# Fitting an antibody to a DUF721 protein

How does an antibody grip a largely helical surface where oily side chains lie among polar and charged ones? Hydrophobic groups need close, well-shaped cover, while polar groups that give up water need new partners. That is the problem posed by this site on a DUF721 domain-containing protein from Bacteroidota. All structures and binding effects here are predicted by computer, not measured in a laboratory.

Target sequence: MRKSNEQSLGEVIQQFIKAYKIEDKITEVQINSAWGKVMGAQIQSFTEKIVFKDKVLTVYLRSAPLREELSMARTKIIEKLNEEVKKKAVKELVFK

Starting antibody Fv, heavy-chain and light-chain variable domains: VH: QVQLQQPGAELVKPGTSMKLSCKASGYTSTDALMHWVKQRPGQGLEWIGMIVPESGNTKYNENFKSKATLTVDKSSSTAYMQFSSLTSEDSAVYYCVREDVDFPGFNSSGFYWGQGTTLTVSS VL: DIVLTQSPASLAVSLGQRATISCRASESVSVFGVSMLHWYQQKPGQPPKLLIFRASNLASGIPVRFSGSGSRTDFTLTINPVEADDVATYYCHQTFYHPETFGSGTKLEIK

In silico complex, binder last:
């Protein structure tokens, strides 16, 4: 059934943008919790921050050897993260 | 080898605060975690928390969040645990523990224990 | 929090025999096939001494009569043969999850 003519296209677009931003923040919190659970306390302790945007997870690590090690396991890490959050949230994984 | 130096004993009055030190010496590798562990006389081991010396990042056992604050002075290679408002329940041996991390396989590569500080909280 | 259940709580073993100590974790303590489960020996008035790290790796300076096995949730420390110097309390320790936790200990005595 069609929505009332009182709601403009601009209002619908803004409602969608707000919902998308809220869902992204919820997913980022879920991924942050899953990161520690999947990777363990040592790797979580060396994780400076996590940024999730447009299905790309960027993980900031101060340790260059750790970045190299995890980069060789990207596909497996993505699989385990998505399994933990029970959805295909992460498409790409970047270590910085 | 890595050595961790702690004061052997401290005697303090209830209600005070104090800071325990743990000085690392010898060659140390790049990636490390510093942990603190409590052991009451004749009892088991309790993890208090950890600090990443390089970044200052901390994590605490929930049971110790209101009791202990972990810090590091990188220039002197010294980790500290500061107590708030001591009680007799805080009387114990306190260990600092350095964990080195090696990257083939995301592995802990060494655990180095200090000799412990025996803290006695008594009036 | 991960509960580490050690069994037995105490153990009496004849010199020259095998001692077996079990540690069971309430959840898996393994990542990518590596178990973050460690074993320590502690004698009165001393800090814990690392015996085995990551389930099965012998720490530097520890005799080969100490060995560790297991993965995920079930771990075993084996002392074979037992010697008089092995009278101590033994702890397992997991570092995979915060808070890190220790088992309640197993006292080994010579009978």
């Amino acid at each position: 059934m069609r929505k009332s003519n009182e709601q403009s296209l601009g209002e619908v677009i803004q409602q969608f943008i707000k919902a998308y931003k809220i869902e992204d923040k919820i997913t980022e919190v879920q991924i942050n919790s899953a990161w520690g659970k999947v990777m363990g306390a040592q790797i979580q302790s060396f994780t400076e921050k996590i940024v999730f945007k447009d299905k790309v997870l960027t993980v900031y690590l101060r340790s260059a050897p750790l970045r190299e090690e995890l980069s060789m396991a990207r596909t497996k890490i993505i699989e385990k993260l998505n399994e933990e959050v029970k959805k295909k949230a992460v498409k790409e994984l970047v270590f910085k | 080898q890595v050595q961790l130096q702690q004061p052997g004993a401290e005697l303090v009055k209830p209600g005070t605060s104090m800071k325990l030190s743990c000085k690392a010496s010898g060659y140390t590798s790049t990636d490390a975690l510093m942990h603190w562990v409590k052991q009451r006389p004749g009892q088991g081991l309790e993890w208090i928390g950890m600090i990443v010396p390089e970044s200052g990042n901390t994590k605490y056992n929930e049971n110790f969040k209101s009791k202990a604050t972990l810090t590091v002075d990188k220039s002197s290679s010294t980790a500290y645990m500061q107590f708030s408002s001591l009680t007799s329940e805080d009387s114990a041996v306190y260990y600092c523990v350095r964990e080195d991390v090696d990257f083939p396989g995301f592995n802990s590569s060494g655990f180095y224990w200090g000799q412990g500080t025996t803290l006695t909280v008594s009036s | 929090d991960i509960v580490l259940t050690q069994s037995p709580a105490s153990l009496a073993v004849s010199l020259g025999q095998r001692a077996t100590i079990s540690c069971r974790a309430s959840e898996s303590v393994s990542v990518f096939g590596v178990s973050m489960l460690h074993w320590y020996q502690q004698k009165p008035g001393q800090p814990p001494k690392l015996l085995i790290f990551r389930a099965s790796n012998l720490a530097s300076g520890i005799p080969v009569r100490f060995s560790g096995s297991g993965s995920r949730t079930d771990f075993t420390l084996t002392i074979n043969p037992v010697e008089a110097d092995d009278v101590a309390t033994y702890y397992c320790h997991q570092t995979f999850y915060h808070p890190e936790t220790f088992g309640s200990g197993t006292k080994l005595e010579i009978k």

Numbering runs sequentially along each chain. Each variant is built on and compared with the reference, the best design up to that point.

## Glutamate in place of light-chain Ala59

If glutamate goes in place of light-chain Ala59, does binding go down?

Result: Yes, it is predicted to drop sharply. This CDR-L2 alanine has no lasting contact with the target, and the variant yields no reliable model of the complex. The contacts do not explain the loss. The starting design remains the reference.

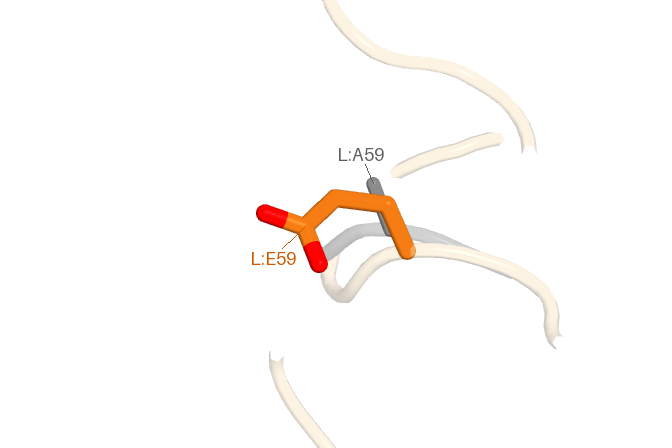
Glutamate in place of light-chain Ala59, overlaid on the reference pose, with the old side chain gray, the new one orange and no target residue (blue in other close-ups) near enough to draw. Here and below, any dashes link polar atoms that lie close in one sampled model; the text follows the consensus of the predictions, so the two can differ.

## Tyrosine in place of heavy-chain Asp31

What would you expect tyrosine in place of heavy-chain Asp31 to do to binding?

Result: Probably weaken it, according to the prediction. The aspartate, in CDR-H1, only grazes the target's Phe46 and Ser63. With tyrosine, the complex cannot be modelled reliably. A large ring may be a poor substitute for a short, charged group here, and the swap is dropped.

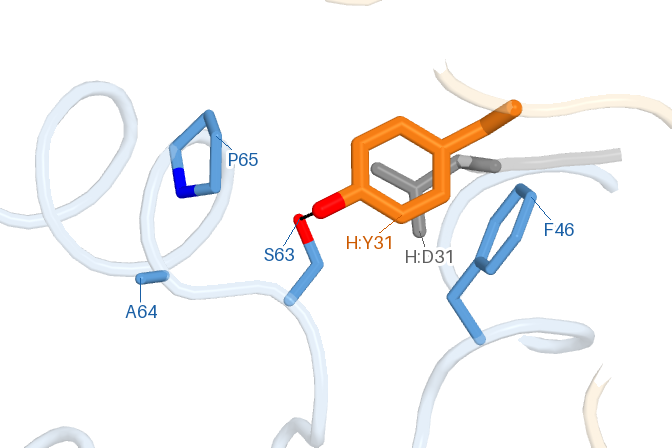
Tyrosine in place of heavy-chain Asp31, with target Phe46, Ser63, Ala64 and Pro65.

## Isoleucine in place of heavy-chain Asp31

Is isoleucine in place of heavy-chain Asp31 worth having?

Result: Probably not; binding is predicted to fall steeply. Isoleucine might seem a natural neighbor for the target's Phe46, but the aspartate's light touch on Phe46 and Ser63 gives way to an uncertain pose. Like tyrosine, it removes the carboxylate, which suggests that this spot prefers a small polar group. Aspartate stays.

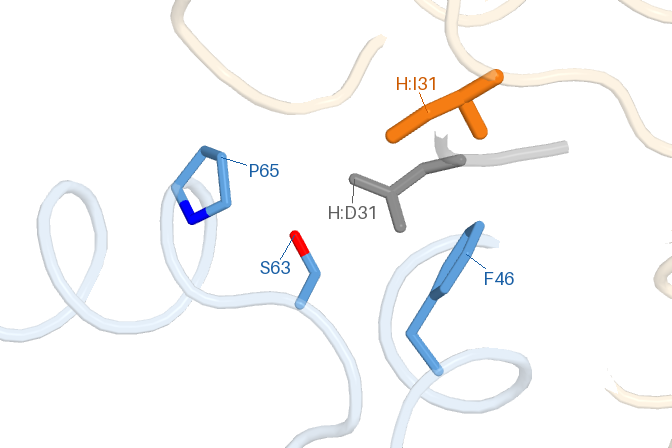
Isoleucine in place of heavy-chain Asp31, with target Phe46, Ser63 and Pro65.

## Tryptophan in place of heavy-chain Phe103

With tryptophan in place of heavy-chain Phe103, does the antibody attach better than before?

Result: Yes, it is predicted to attach better. In CDR-H3, phenylalanine rests against the target's Pro65 and Leu66. Tryptophan keeps these and also reaches Ile43 and Phe46, so its broader ring probably covers the hydrophobic patch more fully.

The neighbors adjust. Heavy-chain Pro104 now meets target Glu69, while heavy-chain Phe106 leaves target Leu66. The target's Gln42 loses its hydrogen bonding to light-chain Thr95 and gains a partner in heavy-chain Ser108. This variant becomes the reference.

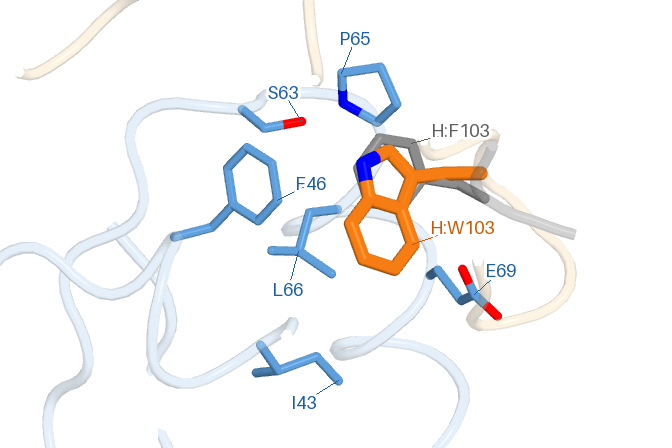
Tryptophan in place of heavy-chain Phe103, with target Ile43, Phe46, Ser63, Pro65, Leu66 and Glu69.

## Tyrosine in place of heavy-chain Asp31, alongside Trp103

Now that heavy-chain Trp103 is present, is tyrosine in place of heavy-chain Asp31 better, worse or a tie?

Result: Worse, by a wide predicted margin. In this reference, the aspartate lies against the target's Phe46 and hydrogen-bonds to Ser63. Tyrosine again leaves no dependable pose. The swap now removes a well-placed polar contact, which may be why it costs so much. It is not kept.

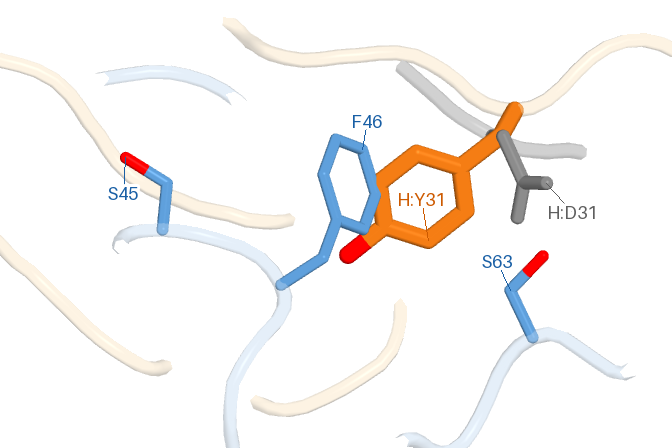
Tyrosine in place of heavy-chain Asp31, overlaid on the reference pose, with target Ser45, Phe46 and Ser63.

## Proline in place of heavy-chain Gly105

Does binding fall with proline in place of heavy-chain Gly105?

Result: Yes, the predicted fall is large. The backbone of this CDR-H3 glycine hydrogen-bonds to the target's Glu69, whereas the proline variant has no convincing pose. Proline lacks a backbone NH to offer a carboxylate and restricts how a loop bends; either could be responsible. Glycine stays.

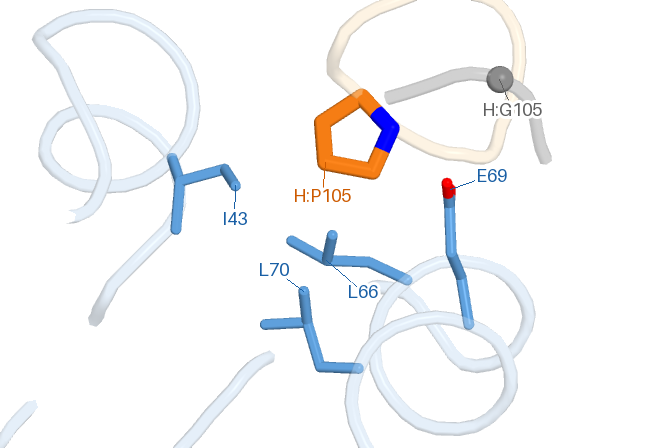
Proline in place of heavy-chain Gly105, overlaid on the reference pose, with target Ile43, Leu66, Glu69 and Leu70.

## Valine in place of heavy-chain Leu33

What effect, if any, should valine in place of heavy-chain Leu33 have?

Result: It is expected to weaken binding. Both side chains touch the target's Phe46 from CDR-H1, so no contact disappears. Valine is shorter and branches nearer the backbone, and it may fit the ring less snugly. The reference keeps leucine.

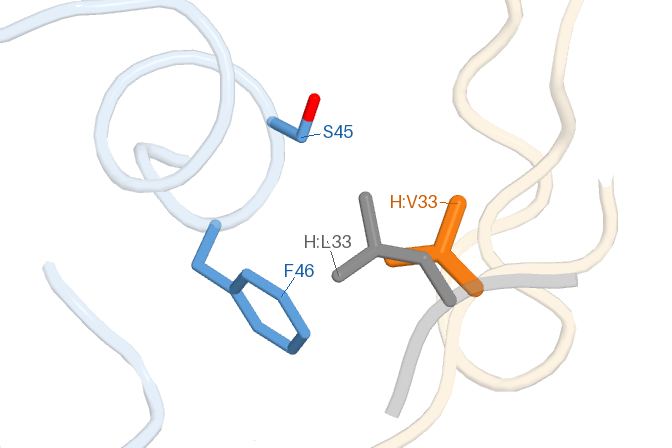
Valine in place of heavy-chain Leu33, with target Ser45 and Phe46.

## Valine in place of heavy-chain Ser55

Would valine in place of heavy-chain Ser55 be worthwhile?

Result: Probably not; a large loss of binding is predicted. The serine, in CDR-H2, sits against the target's Arg62, and with valine the antibody cannot be placed with confidence. A branched, nonpolar group plausibly suits this charged neighborhood poorly. The swap is set aside.

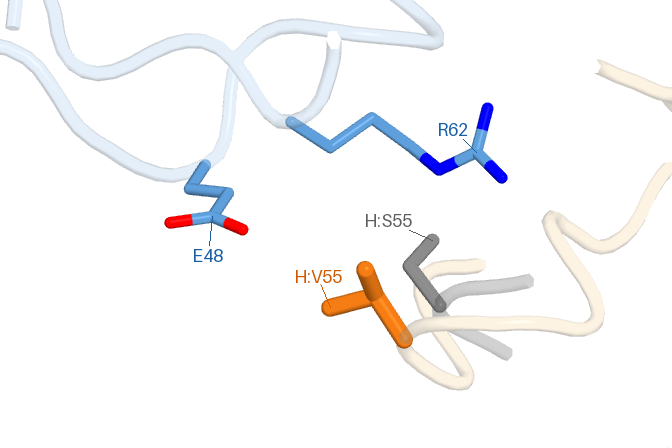
Valine in place of heavy-chain Ser55, with target Glu48 and Arg62.

## Aspartate in place of heavy-chain Glu54, leucine in place of heavy-chain Ser108

Does the antibody hold on better with aspartate in place of heavy-chain Glu54 and leucine in place of heavy-chain Ser108?

Result: Yes, the model has it holding on better. In CDR-H2, aspartate preserves glutamate's salt bridge to the target's Arg62 with a shorter side chain. In CDR-H3, leucine gives up serine's hydrogen bond to target Gln42 and finds no consistent contact in this model, while the backbone of light-chain Thr95 bonds to Gln42 again.

Heavy-chain Val101 also leaves target Phe46, and heavy-chain Pro104 and the backbone of heavy-chain Phe106 let go of target Glu69. The contacts offer no clear reason for the gain, and neither swap can be credited alone. Both enter the reference.

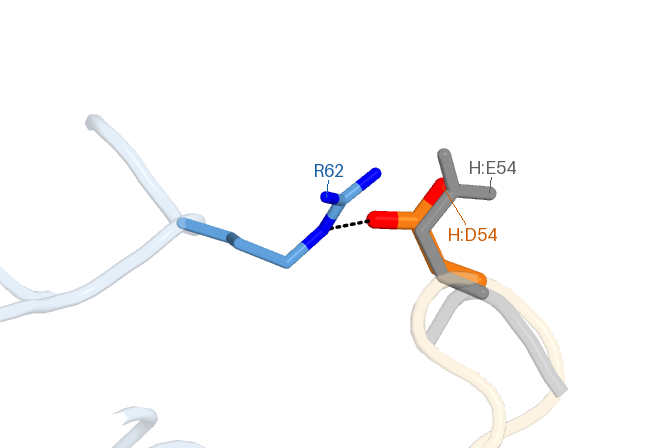
Aspartate in place of heavy-chain Glu54, with target Arg62.

## Histidine in place of heavy-chain Ser55

How does histidine in place of heavy-chain Ser55 rate: better, worse or a tie?

Result: Much worse in predicted binding. Histidine keeps serine's contact with the target's Arg62 and adds a hydrogen bond to it. However, heavy-chain Val52 loses target Phe46, and heavy-chain Asn57 loses its hydrogen bonds to target Glu48 and the Ser45 backbone. The ring seems to gain its bond by unsettling the rest of CDR-H2. Serine stays.

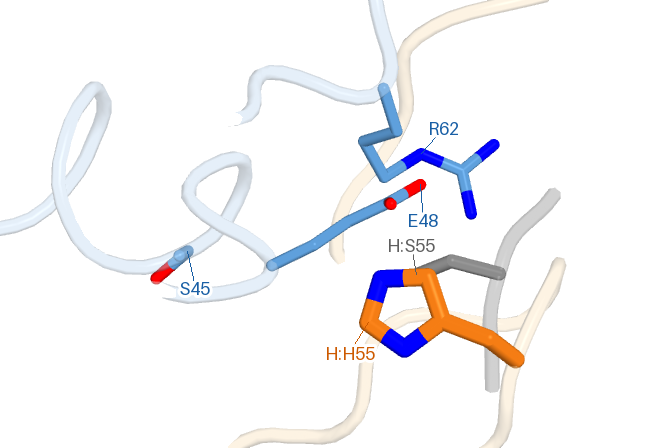
Histidine in place of heavy-chain Ser55, with target Ser45, Glu48 and Arg62.

## Aspartate in place of heavy-chain Asn57

If aspartate goes in place of heavy-chain Asn57, is binding reduced?

Result: Yes, it is predicted to drop heavily. This CDR-H2 asparagine hydrogen-bonds to the target's Glu48 and Ser45 backbone; the aspartate variant has no trustworthy pose. Although similar in shape, aspartate cannot donate hydrogen bonds as the amide does, and its charge likely repels Glu48. The reference is unchanged.

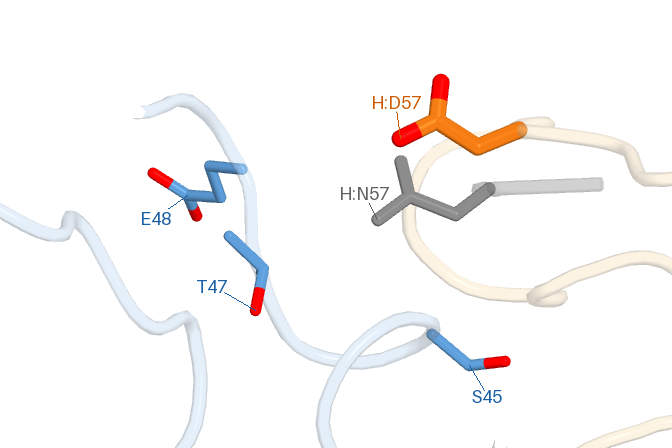
Aspartate in place of heavy-chain Asn57, with target Ser45, Thr47 and Glu48.

## Valine in place of light-chain Phe96

What would you expect from valine in place of light-chain Phe96?

Result: Probably stronger binding, as computed. The CDR-L3 phenylalanine leans on the target's Met39 and Gly40. Valine gives up those contacts but keeps the backbone-to-backbone hydrogen bond with target Ala41, and light-chain Glu27 gains a salt bridge to target Lys37. The smaller side chain may let the light-chain loops settle more favorably. This variant becomes the reference.

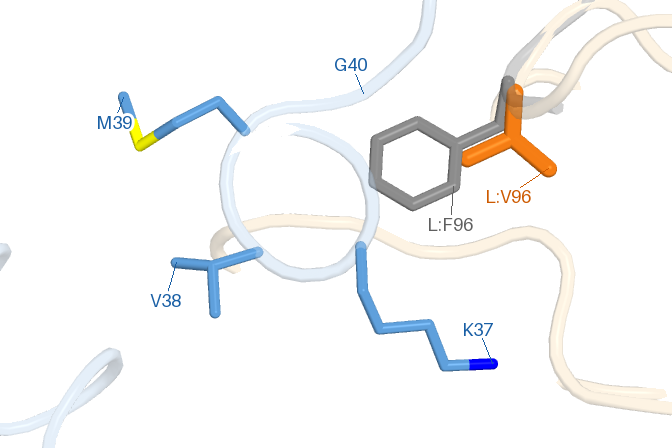
Valine in place of light-chain Phe96, with target Lys37, Val38, Met39 and Gly40.

## Phenylalanine in place of heavy-chain Asp31

Is phenylalanine in place of heavy-chain Asp31 worth adopting?

Result: Probably not; predicted binding is far weaker. Aspartate's contact with the target's Phe46 and its hydrogen bond to Ser63 are replaced by a ring lying against Ser63, Pro65 and Leu66. Meanwhile, heavy-chain Trp103 loses target Gln42, Phe46 and Pro65.

Heavy-chain Leu33 and the heavy-chain Asp102 backbone pick up target Gln42, and heavy-chain Val101 picks up target Phe46, apparently without making up the loss. The new ring seems to compete with the tryptophan for the same patch. As with tyrosine and isoleucine, the small polar residue fares better, and it stays.

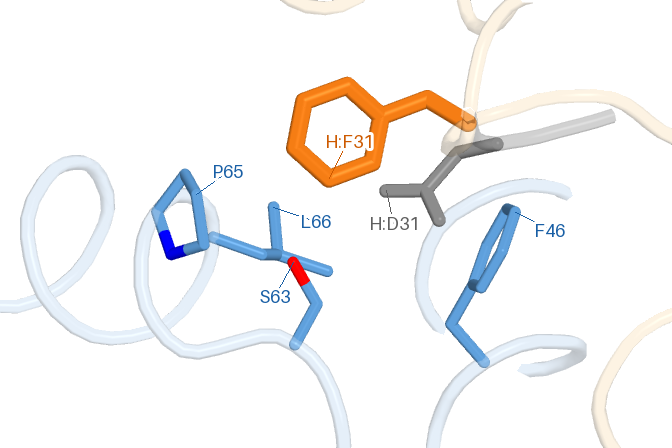
Phenylalanine in place of heavy-chain Asp31, with target Phe46, Ser63, Pro65 and Leu66.

## Asparagine in place of heavy-chain Ser55

Does asparagine in place of heavy-chain Ser55 make the antibody attach better?

Result: No, predicted attachment is about as before. Serine only brushes the target's Glu48 and Arg62 in this reference. Asparagine nestles against Glu48 and hydrogen-bonds to it and to the target's Ser45 backbone, but heavy-chain Asn57 loses its own bond to Glu48.

Heavy-chain Asn57 now bonds to the target's Thr47 backbone, the heavy-chain Asp54 backbone bonds to target Arg62, and light-chain Phe32 meets target Ile77. The gains and the loss seem to balance. Set beside valine and histidine, this suggests that the position tolerates compact polar groups. The reference retains serine.

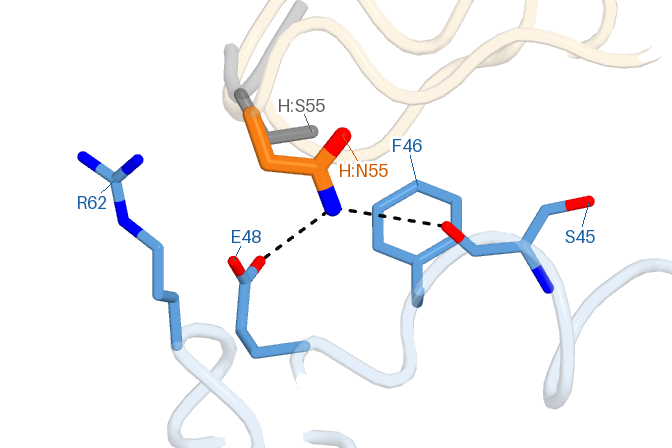
Asparagine in place of heavy-chain Ser55, with target Ser45, Phe46, Glu48 and Arg62.

## Lysine in place of heavy-chain Asn57, phenylalanine in place of light-chain His98

Is lysine in place of heavy-chain Asn57, together with phenylalanine in place of light-chain His98, better, worse or a tie?

Result: Far worse, in the prediction. Lysine trades asparagine's hydrogen bonds to the target's Glu48 and Ser45 backbone for bonds to the Gln44 and Thr47 backbone, while lying along Ser45. Despite its charge, it forms no salt bridge with Glu48. In CDR-L3, phenylalanine touches target Ala41 as histidine does. Losing the amide may matter, as with aspartate, but the swaps cannot be judged separately. Neither is kept.

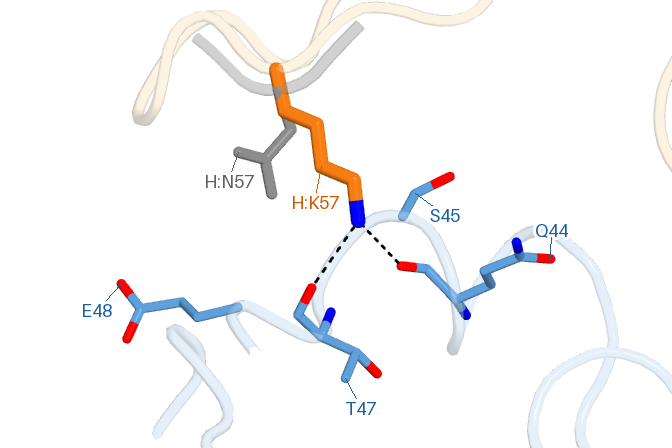
Lysine in place of heavy-chain Asn57, with target Gln44, Ser45, Thr47 and Glu48.

## Arginine in place of heavy-chain Pro104

With arginine in place of heavy-chain Pro104, does binding go down?

Result: No, it is predicted to hold steady. Both residues make only glancing contact with the target's Glu69 from CDR-H3. Arginine forms no salt bridge there, so its charge probably adds little. Proline stays.

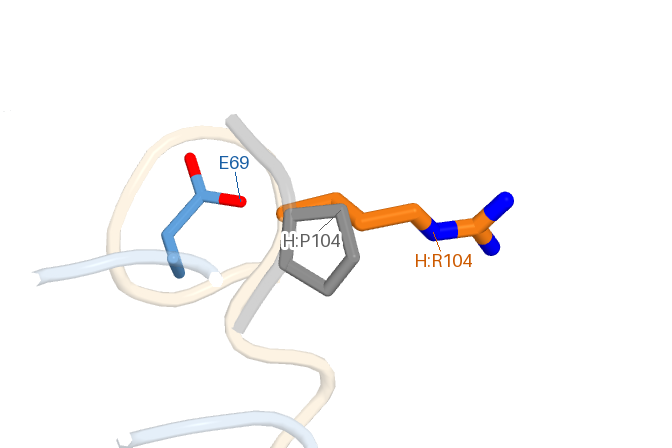
Arginine in place of heavy-chain Pro104, with target Glu69.

## The resulting design

The best design overall carries heavy-chain Asp54, Trp103 and Leu108 with light-chain Val96. It is predicted to bind far better than the starting antibody, and its interface is modelled with confidence.

Final sequences: VH: QVQLQQPGAELVKPGTSMKLSCKASGYTSTDALMHWVKQRPGQGLEWIGMIVPDSGNTKYNENFKSKATLTVDKSSSTAYMQFSSLTSEDSAVYYCVREDVDWPGFNLSGFYWGQGTTLTVSS VL: DIVLTQSPASLAVSLGQRATISCRASESVSVFGVSMLHWYQQKPGQPPKLLIFRASNLASGIPVRFSGSGSRTDFTLTINPVEADDVATYYCHQTVYHPETFGSGTKLEIK

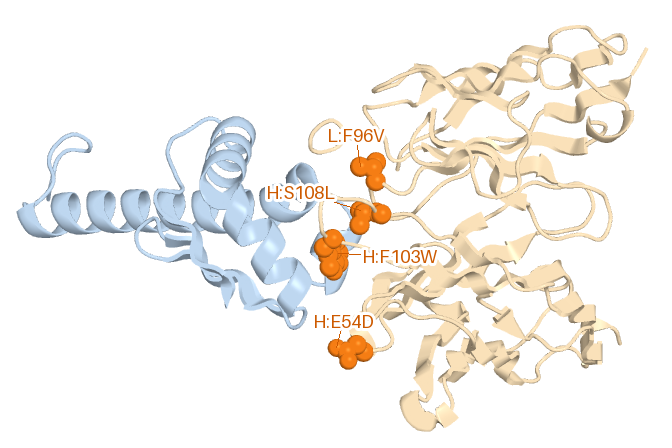
The whole final complex, with the target pale blue, the antibody pale orange and the side chains that differ from the start as orange spheres.

## What this target wants from a binder

The predictions favor a broad aromatic ring over the target's Ile43, Phe46, Pro65 and Leu66. Heavy-chain Trp103 supplies it and, in the final model, also hydrogen-bonds to target Ser63. Heavy-chain Leu33, Met50, Val52 and Phe106 add hydrophobic cover around target Ile43, Ser45 and Phe46.

Around that patch, they favor compact polar residues on the heavy chain: Asp31 for target Ser63, Asp54 for target Arg62, serine or asparagine at 55, and Asn57 for target Glu48 and the Ser45 backbone. Heavy-chain Gly105 offers its backbone to target Glu69. The target's Gln42 is held by heavy-chain Glu99 and the light-chain Thr95 backbone, with heavy-chain Leu108 now resting against it.

On the light chain, valine is favored over phenylalanine at 96, where the backbone bonds to target Ala41. Light-chain Glu27 and Tyr97 engage target Lys37, and light-chain Phe32 covers target Val38, Met39, Lys76 and Lys80.

The predictions disfavor large or oily residues at heavy-chain 31, valine at heavy-chain 33, valine or histidine at heavy-chain 55, an acid at heavy-chain 57, proline at heavy-chain 105 and glutamate at light-chain 59. Above all, they argue against buying a new contact at the expense of a well-placed neighbor.